Side-chain substitutions in a minibinder for a Solidesulfovibrio protein

The starting design is a helical minibinder of 89 residues that lays its first helix across its target, a pyridoxamine 5'-phosphate oxidase N-terminal domain-containing protein from Solidesulfovibrio. All structures and binding outcomes here come from computation, not measurement.

The target sequence, which may be one domain of the protein: MNAAAAIRQLLADASLGVLATAGPAGPLTSLMAFAVESPSSLVMATLPDTRKWRNMLADPRISLLVDDRETALDRGSVRALTLAGRHEPGTEAQRQAGFDVLGRRHPHLAGLLARPEIALIRLQVTSYLLLTGPTDAAYLTSLDEASATEAAGQDSGPIPPAPRR

The starting binder sequence: SEEEKAKRMKEYAKDLAETLEALMLLPGMYEKVKKATKNGKTPNQVLEQVIEAKSEEEIIQILKDNGLEEYAKVAEEFFAQAKAQEAQQ

Folding the sequences together gives this model.
Amino acid sequence: MNAAAAIRQLLADASLGVLATAGPAGPLTSLMAFAVESPSSLVMATLPDTRKWRNMLADPRISLLVDDRETALDRGSVRALTLAGRHEPGTEAQRQAGFDVLGRRHPHLAGLLARPEIALIRLQVTSYLLLTGPTDAAYLTSLDEASATEAAGQDSGPIPPAPRR
Amino acid sequence: SEEEKAKRMKEYAKDLAETLEALMLLPGMYEKVKKATKNGKTPNQVLEQVIEAKSEEEIIQILKDNGLEEYAKVAEEFFAQAKAQEAQQ
């Protein structure tokens, strides 16, 4: 299984991650329920009067750690995924779509998500670091298999062929 | 200021409530907490009351009144840590 596929599988299987935010009072980590909107967009929710939200207003750079240490059958197969990126608010329609994705993933959050003041956290991922066991590492900036694994050469962007096609 | 400290305590209460909600996603945890919860409420309904509370003392009482005495002790430690972190600023 290649690294992009492993990352997609880990994100599909997991439901909790550790969100890192930073602000004037220093770093803060928070255990968060998340849902995958797309390979590069993950959603979470918080009340605006929280330390994590105040941190993100001051500095939108955030990171999420997702791992399978509690379900892995073997220490050598434990996967730890660091997602780095930014909290980037979308349009109101995109905000509502994010809440819908999160609510479908986590039905027990319905009460929280129905609060009128609820804020959507959208992590727009800029990089992925997947560690598998003690020695394997994969660093990616995109999970798009056509673009992420084809960093150079003529494969991904040649000038269109002559009109005979 | 005392007004700013009161706002911070409300933030800590909401941080706590969100953390406890996330922990209930762990296998078997929701049902364990649900069994302990009293007064015909779900754990999430109790945490909604915590979110609306105006003081640490009120939060402790809400948790105790609803059968979540162990969480009242957790709340005390959580607020102690949060106050200590703020004091370092």

The early part of the binder's first helix meets a polar patch. Binder Glu11, Lys14, Asp15 and Glu18 form salt bridges with a group of target residues comprising Asp49, Arg51, Lys52 and Arg54. Farther along, binder Glu21, Ala22, Leu23, Leu25 and Leu26 cover a more hydrophobic surface that includes target Leu16, Leu31 and Leu109. From the binder's third helix, Ile51 rests on target Leu47 and Glu52 pairs with target Arg115. This design is the current lead at the outset.

The first variant, Glu48Asp, ranks about the same as the current lead. Binder Glu48, in the third helix, only grazes target Gly111, whereas the shorter aspartate forms a salt bridge with target Arg115. An ion pair can cost as much in lost hydration as it returns in attraction, which may be the case here. The substitution is not kept.

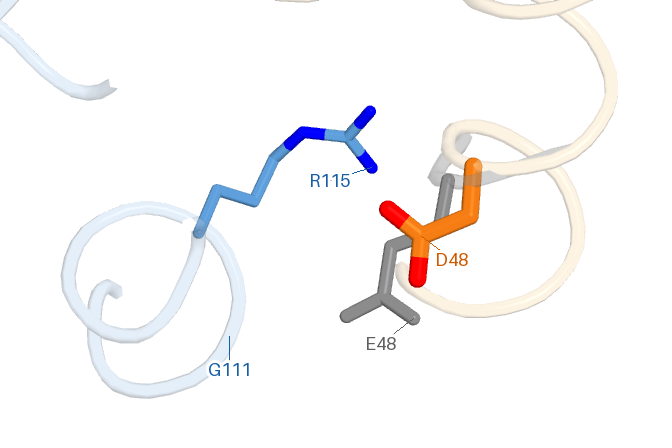
Glu48Asp beside target Gly111 and Arg115, with the old side chain in gray, the new one in orange and target residues in blue. Dashes in these pictures mark polar contacts in a single prediction; the description keeps to bonds found in a majority of the models.

Asp15Leu with Leu25Tyr is predicted to diminish binding greatly. In the current lead, binder Asp15 lies against target Thr50 and Arg51, hydrogen bonds to the Arg51 backbone, and pairs with the charges of Arg51 and Lys52. Binder Leu25 nestles among target Leu16, Ala33, His106 and His108. The variant cannot be placed reliably, so its contacts are unknown. Leucine cannot replace a carboxylate's polar bonds, and tyrosine may be too bulky for its site, but the effects cannot be separated.

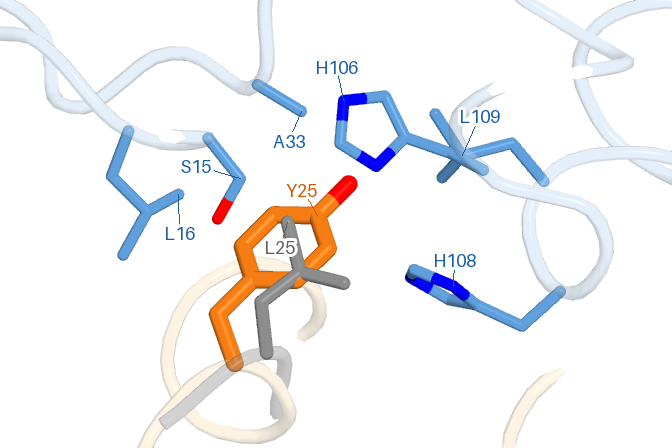
Leu25Tyr, overlaid on the earlier pose, among target Leu16, Ala33, His106 and His108.

At the same positions, Asp15Glu with Leu25Asp is computed to be unfavorable, and again no trustworthy arrangement emerges. Glutamate preserves the charge at binder position 15 but carries it farther out, while aspartate at position 25 brings a charge to a site that held a hydrocarbon. Either change could be responsible, and both are discarded.

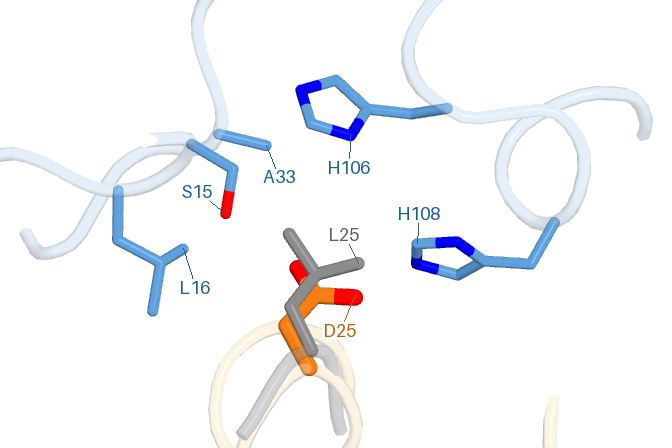
Leu25Asp, overlaid on the earlier pose, with target Ser15, Leu16, Ala33, His106 and His108.

The single substitution Glu18Asp is expected to reduce affinity sharply. Binder Glu18, in the first helix, hydrogen bonds to target Thr46 and the backbone of Leu47, and forms a salt bridge with target Lys52. The variant's binding mode is uncertain, but since the charge is unchanged, reach is the likely problem. Hydrogen bonds are sensitive to distance and angle, and removing one methylene group may leave the carboxylate short of its partners.

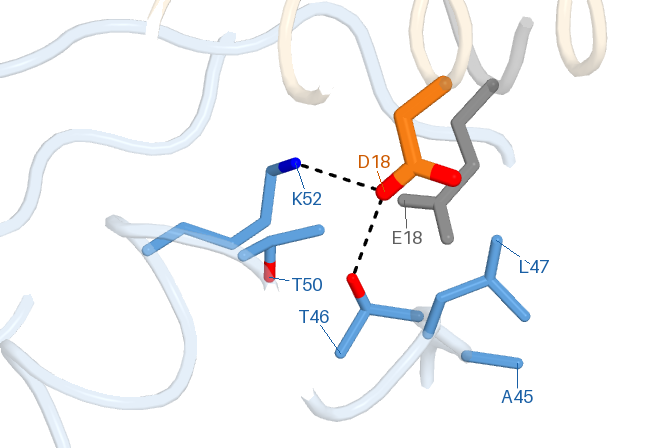
Glu18Asp near target Thr46, Leu47, Thr50 and Lys52.

Combining Glu21Asp with Ile51Val leaves predicted binding essentially unchanged. Binder Asp21 retains only a light touch on target Leu109, where glutamate had packed, and binder Val51 still rests on target Leu47. In contrast to position 18, these positions appear to tolerate shorter side chains, at least together. The current lead stands.

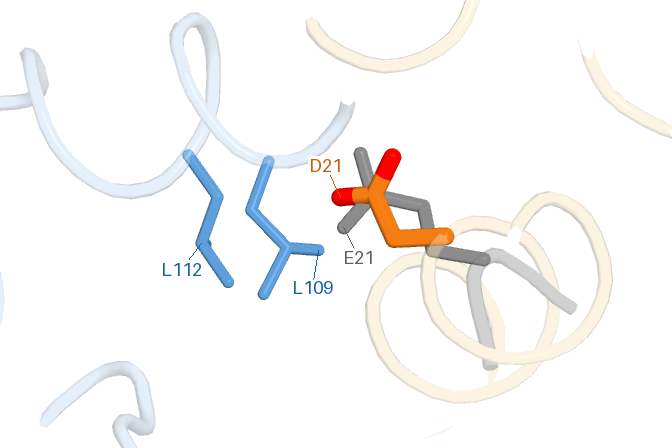
Glu21Asp with target Leu109 and Leu112.

The variant carrying Asp15Gln and Ala22Ile ranks worse and has no well-defined placement. Glutamine can hydrogen bond but lacks the charge that pairs with target Arg51 and Lys52, and isoleucine may crowd the spot where binder Ala22 meets target Leu31. Every variant that replaces Asp15 has fared poorly, which suggests that the aspartate matters, although each also carries a second substitution.

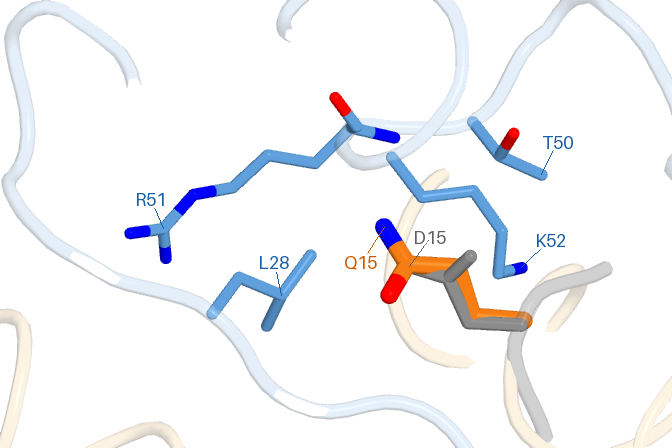
Asp15Gln with target Leu28, Thr50, Arg51 and Lys52.

Gln85Gly, in the binder's fifth helix, is computed to be neutral. The glutamine merely brushes target Ala25, Pro27 and Arg51, and glycine makes no lasting contact. Elsewhere, binder Ile51 picks up packing against target Arg115, without evident benefit. Position 85 seems peripheral, and the substitution is set aside.

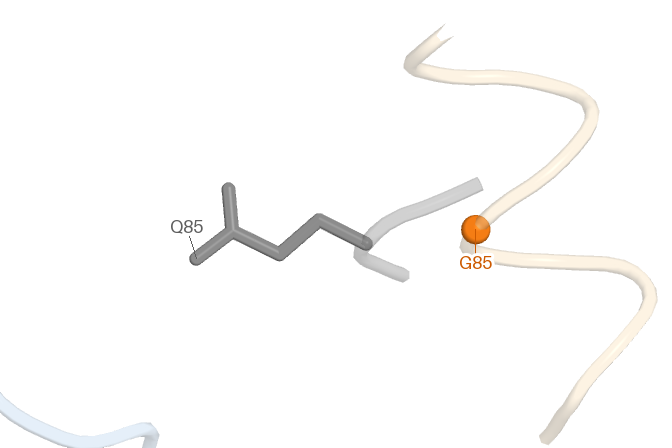
Gln85Gly, with the old binder overlaid on the new pose and no target residue near enough to draw.

Glu11Ala together with Tyr12Phe ranks far worse. In the current lead, binder Glu11 lies against target Asp49 and Thr50 and forms a salt bridge with Arg54, while binder Tyr12 leans on target Arg51. The variant gives no dependable structure of the complex. Alanine removes both charge and packing surface, whereas phenylalanine removes only a hydroxyl, so the loss of Glu11 is the more plausible cause, though it is not tested alone.

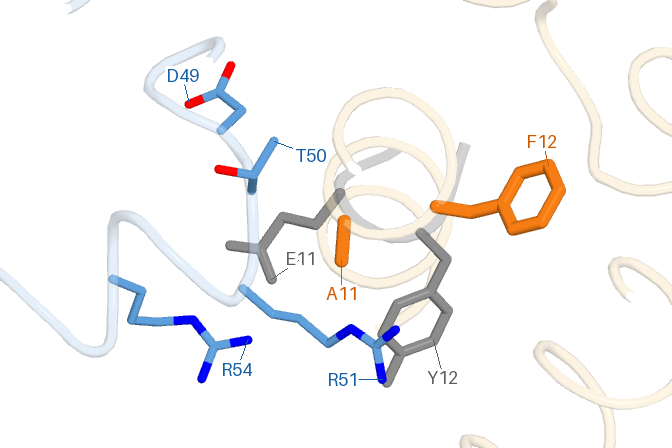
Glu11Ala and Tyr12Phe, overlaid on the earlier pose, with target Asp49, Thr50, Arg51 and Arg54.

With Arg8Lys, expected affinity stays about level. Binder Arg8, early in the first helix, sits near the like charge of target Arg54, and the lysine has no persistent partner on the target. Relieving that close approach brings no apparent gain, perhaps because water already screens the repulsion. Arg8 remains.

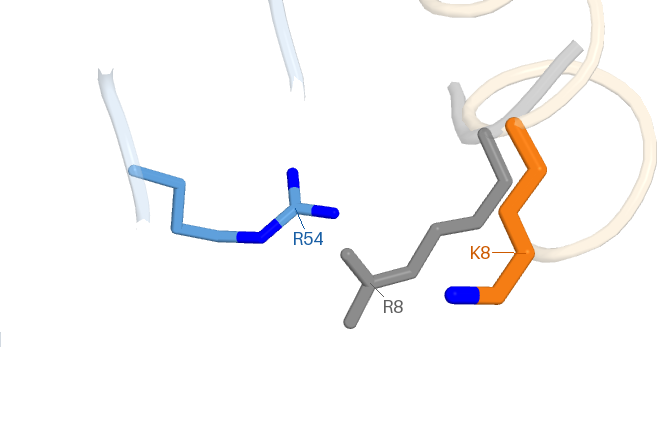
Arg8Lys and target Arg54.

Pairing Glu18Asp with Glu52Arg is predicted to diminish binding, and the variant's position on the target is unresolved. Besides shortening binder Glu18, it puts a positive charge where binder Glu52 paired with target Arg115. Repulsion might be anticipated, yet the loss is milder than with Glu18Asp alone, so this result does not show that the charge reversal is harmful. The contacts do not explain the difference.

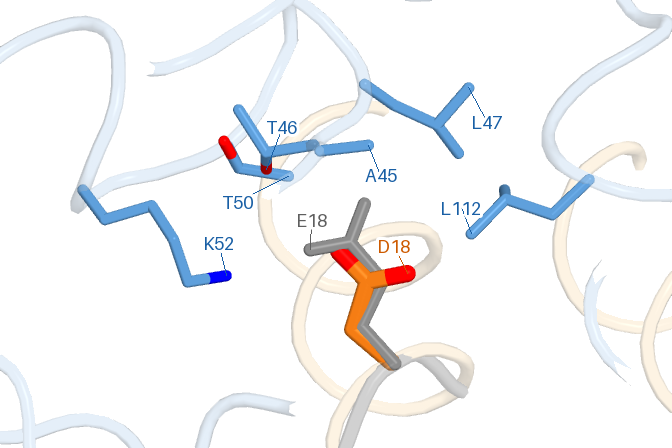
Glu18Asp, overlaid on the earlier pose, with target Thr46, Leu47, Lys52 and Leu112.

Lys14Trp with Glu52Trp is computed to be strongly unfavorable. Binder Lys14 packs against target Leu47 and Asp49 and pairs with the charge of the latter, much as binder Glu52 pairs with target Arg115. Tryptophan can sustain neither salt bridge, and its large indole ring may not fit. With no credible model of the complex and both positions altered, the blame cannot be assigned. The starting design is still the current lead.

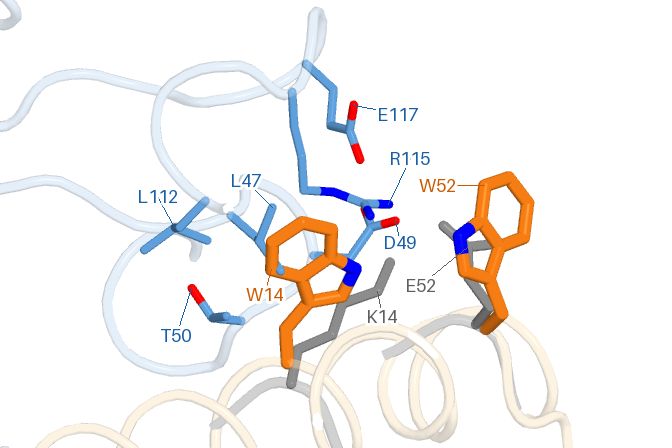
Lys14Trp and Glu52Trp, overlaid on the earlier pose, near target Leu47, Asp49, Leu112 and Arg115.

Lys14His is predicted to boost binding greatly. The histidine keeps the packing against target Leu47 and Asp49, and exchanges the salt bridge for a hydrogen bond to the Asp49 backbone. One helical turn away, binder Lys10 now lies against target Asp49 and takes over the ion pair. The compact ring thus seems to add a backbone interaction while a neighbor satisfies the target's charge. This variant becomes the current lead.

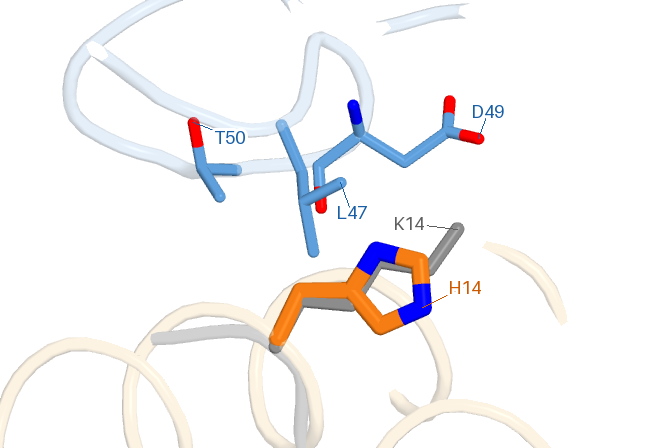
Lys14His with target Leu47, Asp49 and Thr50.

Adding Tyr12Asn and Glu21Leu is expected to enhance affinity. Where binder Glu21 packed against target Leu109, leucine engages both Leu109 and Leu112, while the small Asn12 keeps only a glancing contact with target Arg51. The surrounding interface adjusts: binder Leu25 trades target Ala33 for Leu109, and binder Tyr30 settles against target His108. Binder Asp15 loses its packing on target Arg51, and binder His14 loses its hydrogen bond to the target backbone, so that bond is apparently dispensable. A better hydrophobic match at position 21 is a reasonable explanation for the gain, but neither substitution is isolated. Both join His14 in the current lead.

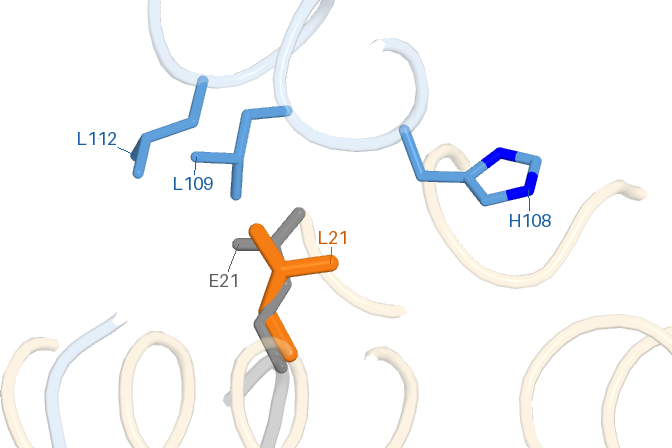
Glu21Leu with target His108, Leu109 and Leu112.

Gln49Ala with Ala72Val ranks level with this new lead. These binder positions, in the third and fifth helices, have no stable contact with the target before or after substitution. Binder Glu18 loses its packing against target Leu47 at no evident cost. Neither substitution is carried forward.

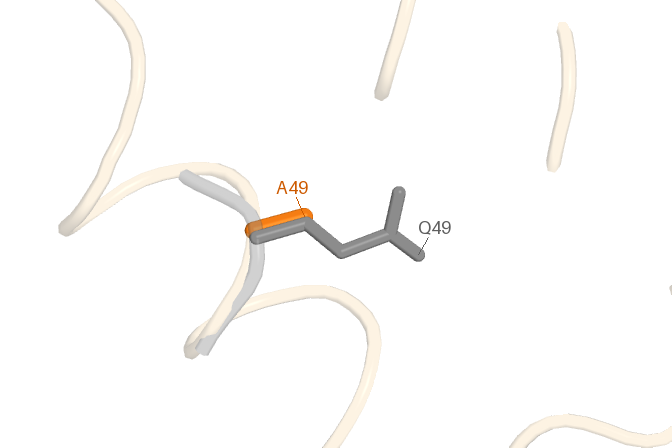
Gln49Ala in the binder, with no target residue near enough to draw.

Thr19Glu makes no appreciable difference to predicted binding. Binder Thr19, though in the first helix, does not consistently reach the target, and glutamate only skims target Leu31. Binder Asp15 regains its packing on target Arg51 but loses its salt bridge to Lys52, and binder Leu23 comes away from target Leu31. These shifts may offset one another or simply be minor. Thr19 is retained.

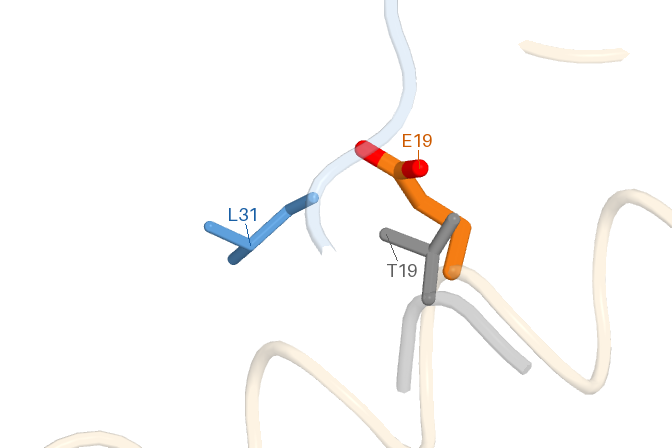
Thr19Glu and target Leu31.

For Thr37Ile, the computed effect is negligible. Neither side chain engages the target steadily from this binder loop, so the added hydrophobic surface presumably has nothing to pack against. The current lead is unchanged.

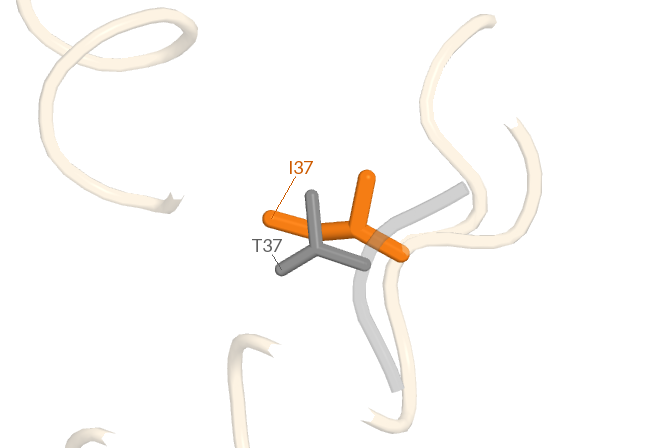
Thr37Ile, with no target residue close enough to be shown.

The best design overall carries Tyr12Asn, Lys14His and Glu21Leu. It ranks far better than the starting design, and its interface is predicted with confidence.

Its sequence: SEEEKAKRMKENAHDLAETLLALMLLPGMYEKVKKATKNGKTPNQVLEQVIEAKSEEEIIQILKDNGLEEYAKVAEEFFAQAKAQEAQQ

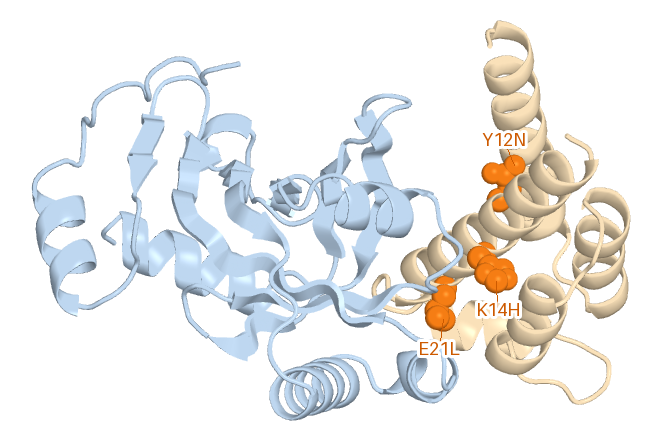
The whole final complex, with the target in pale blue, the binder in pale orange and the side chains that differ from the start as orange spheres.

Against this target, the predictions favor a helix that presents well-fitted polar side chains followed by hydrophobic ones. In the polar stretch, binder Glu11 pairs with target Arg54, binder Asp15 with target Arg51 and Lys52, and binder Glu18 reaches target Thr46, Leu47 and Lys52. The firmest evidence, from single substitutions, supports glutamate over aspartate at position 18 and histidine over lysine at position 14. That histidine lies against target Leu47, while binder Lys10 meets the charge of target Asp49. Position 12 need not be aromatic, at least alongside Leu21.

In the hydrophobic stretch, the favored design places binder Leu21 on target Leu109 and Leu112, binder Ala22 and Leu23 on target Leu31, and binder Leu25 and Leu26 on target Leu16. The third helix lends support, with Ile51 on target Leu47, Asn44 bonded to the backbone of target His108, and Glu48 and Glu52 facing target Arg115. The predictions argue against shortening binder Glu18 and, less certainly because the substitutions come in pairs, against replacing Glu11 or Asp15, enlarging Ala22, putting a charge or a large ring at position 25, or placing tryptophan at positions 14 and 52. Substitutions at the fringe of the interface or beyond it offer little predicted gain.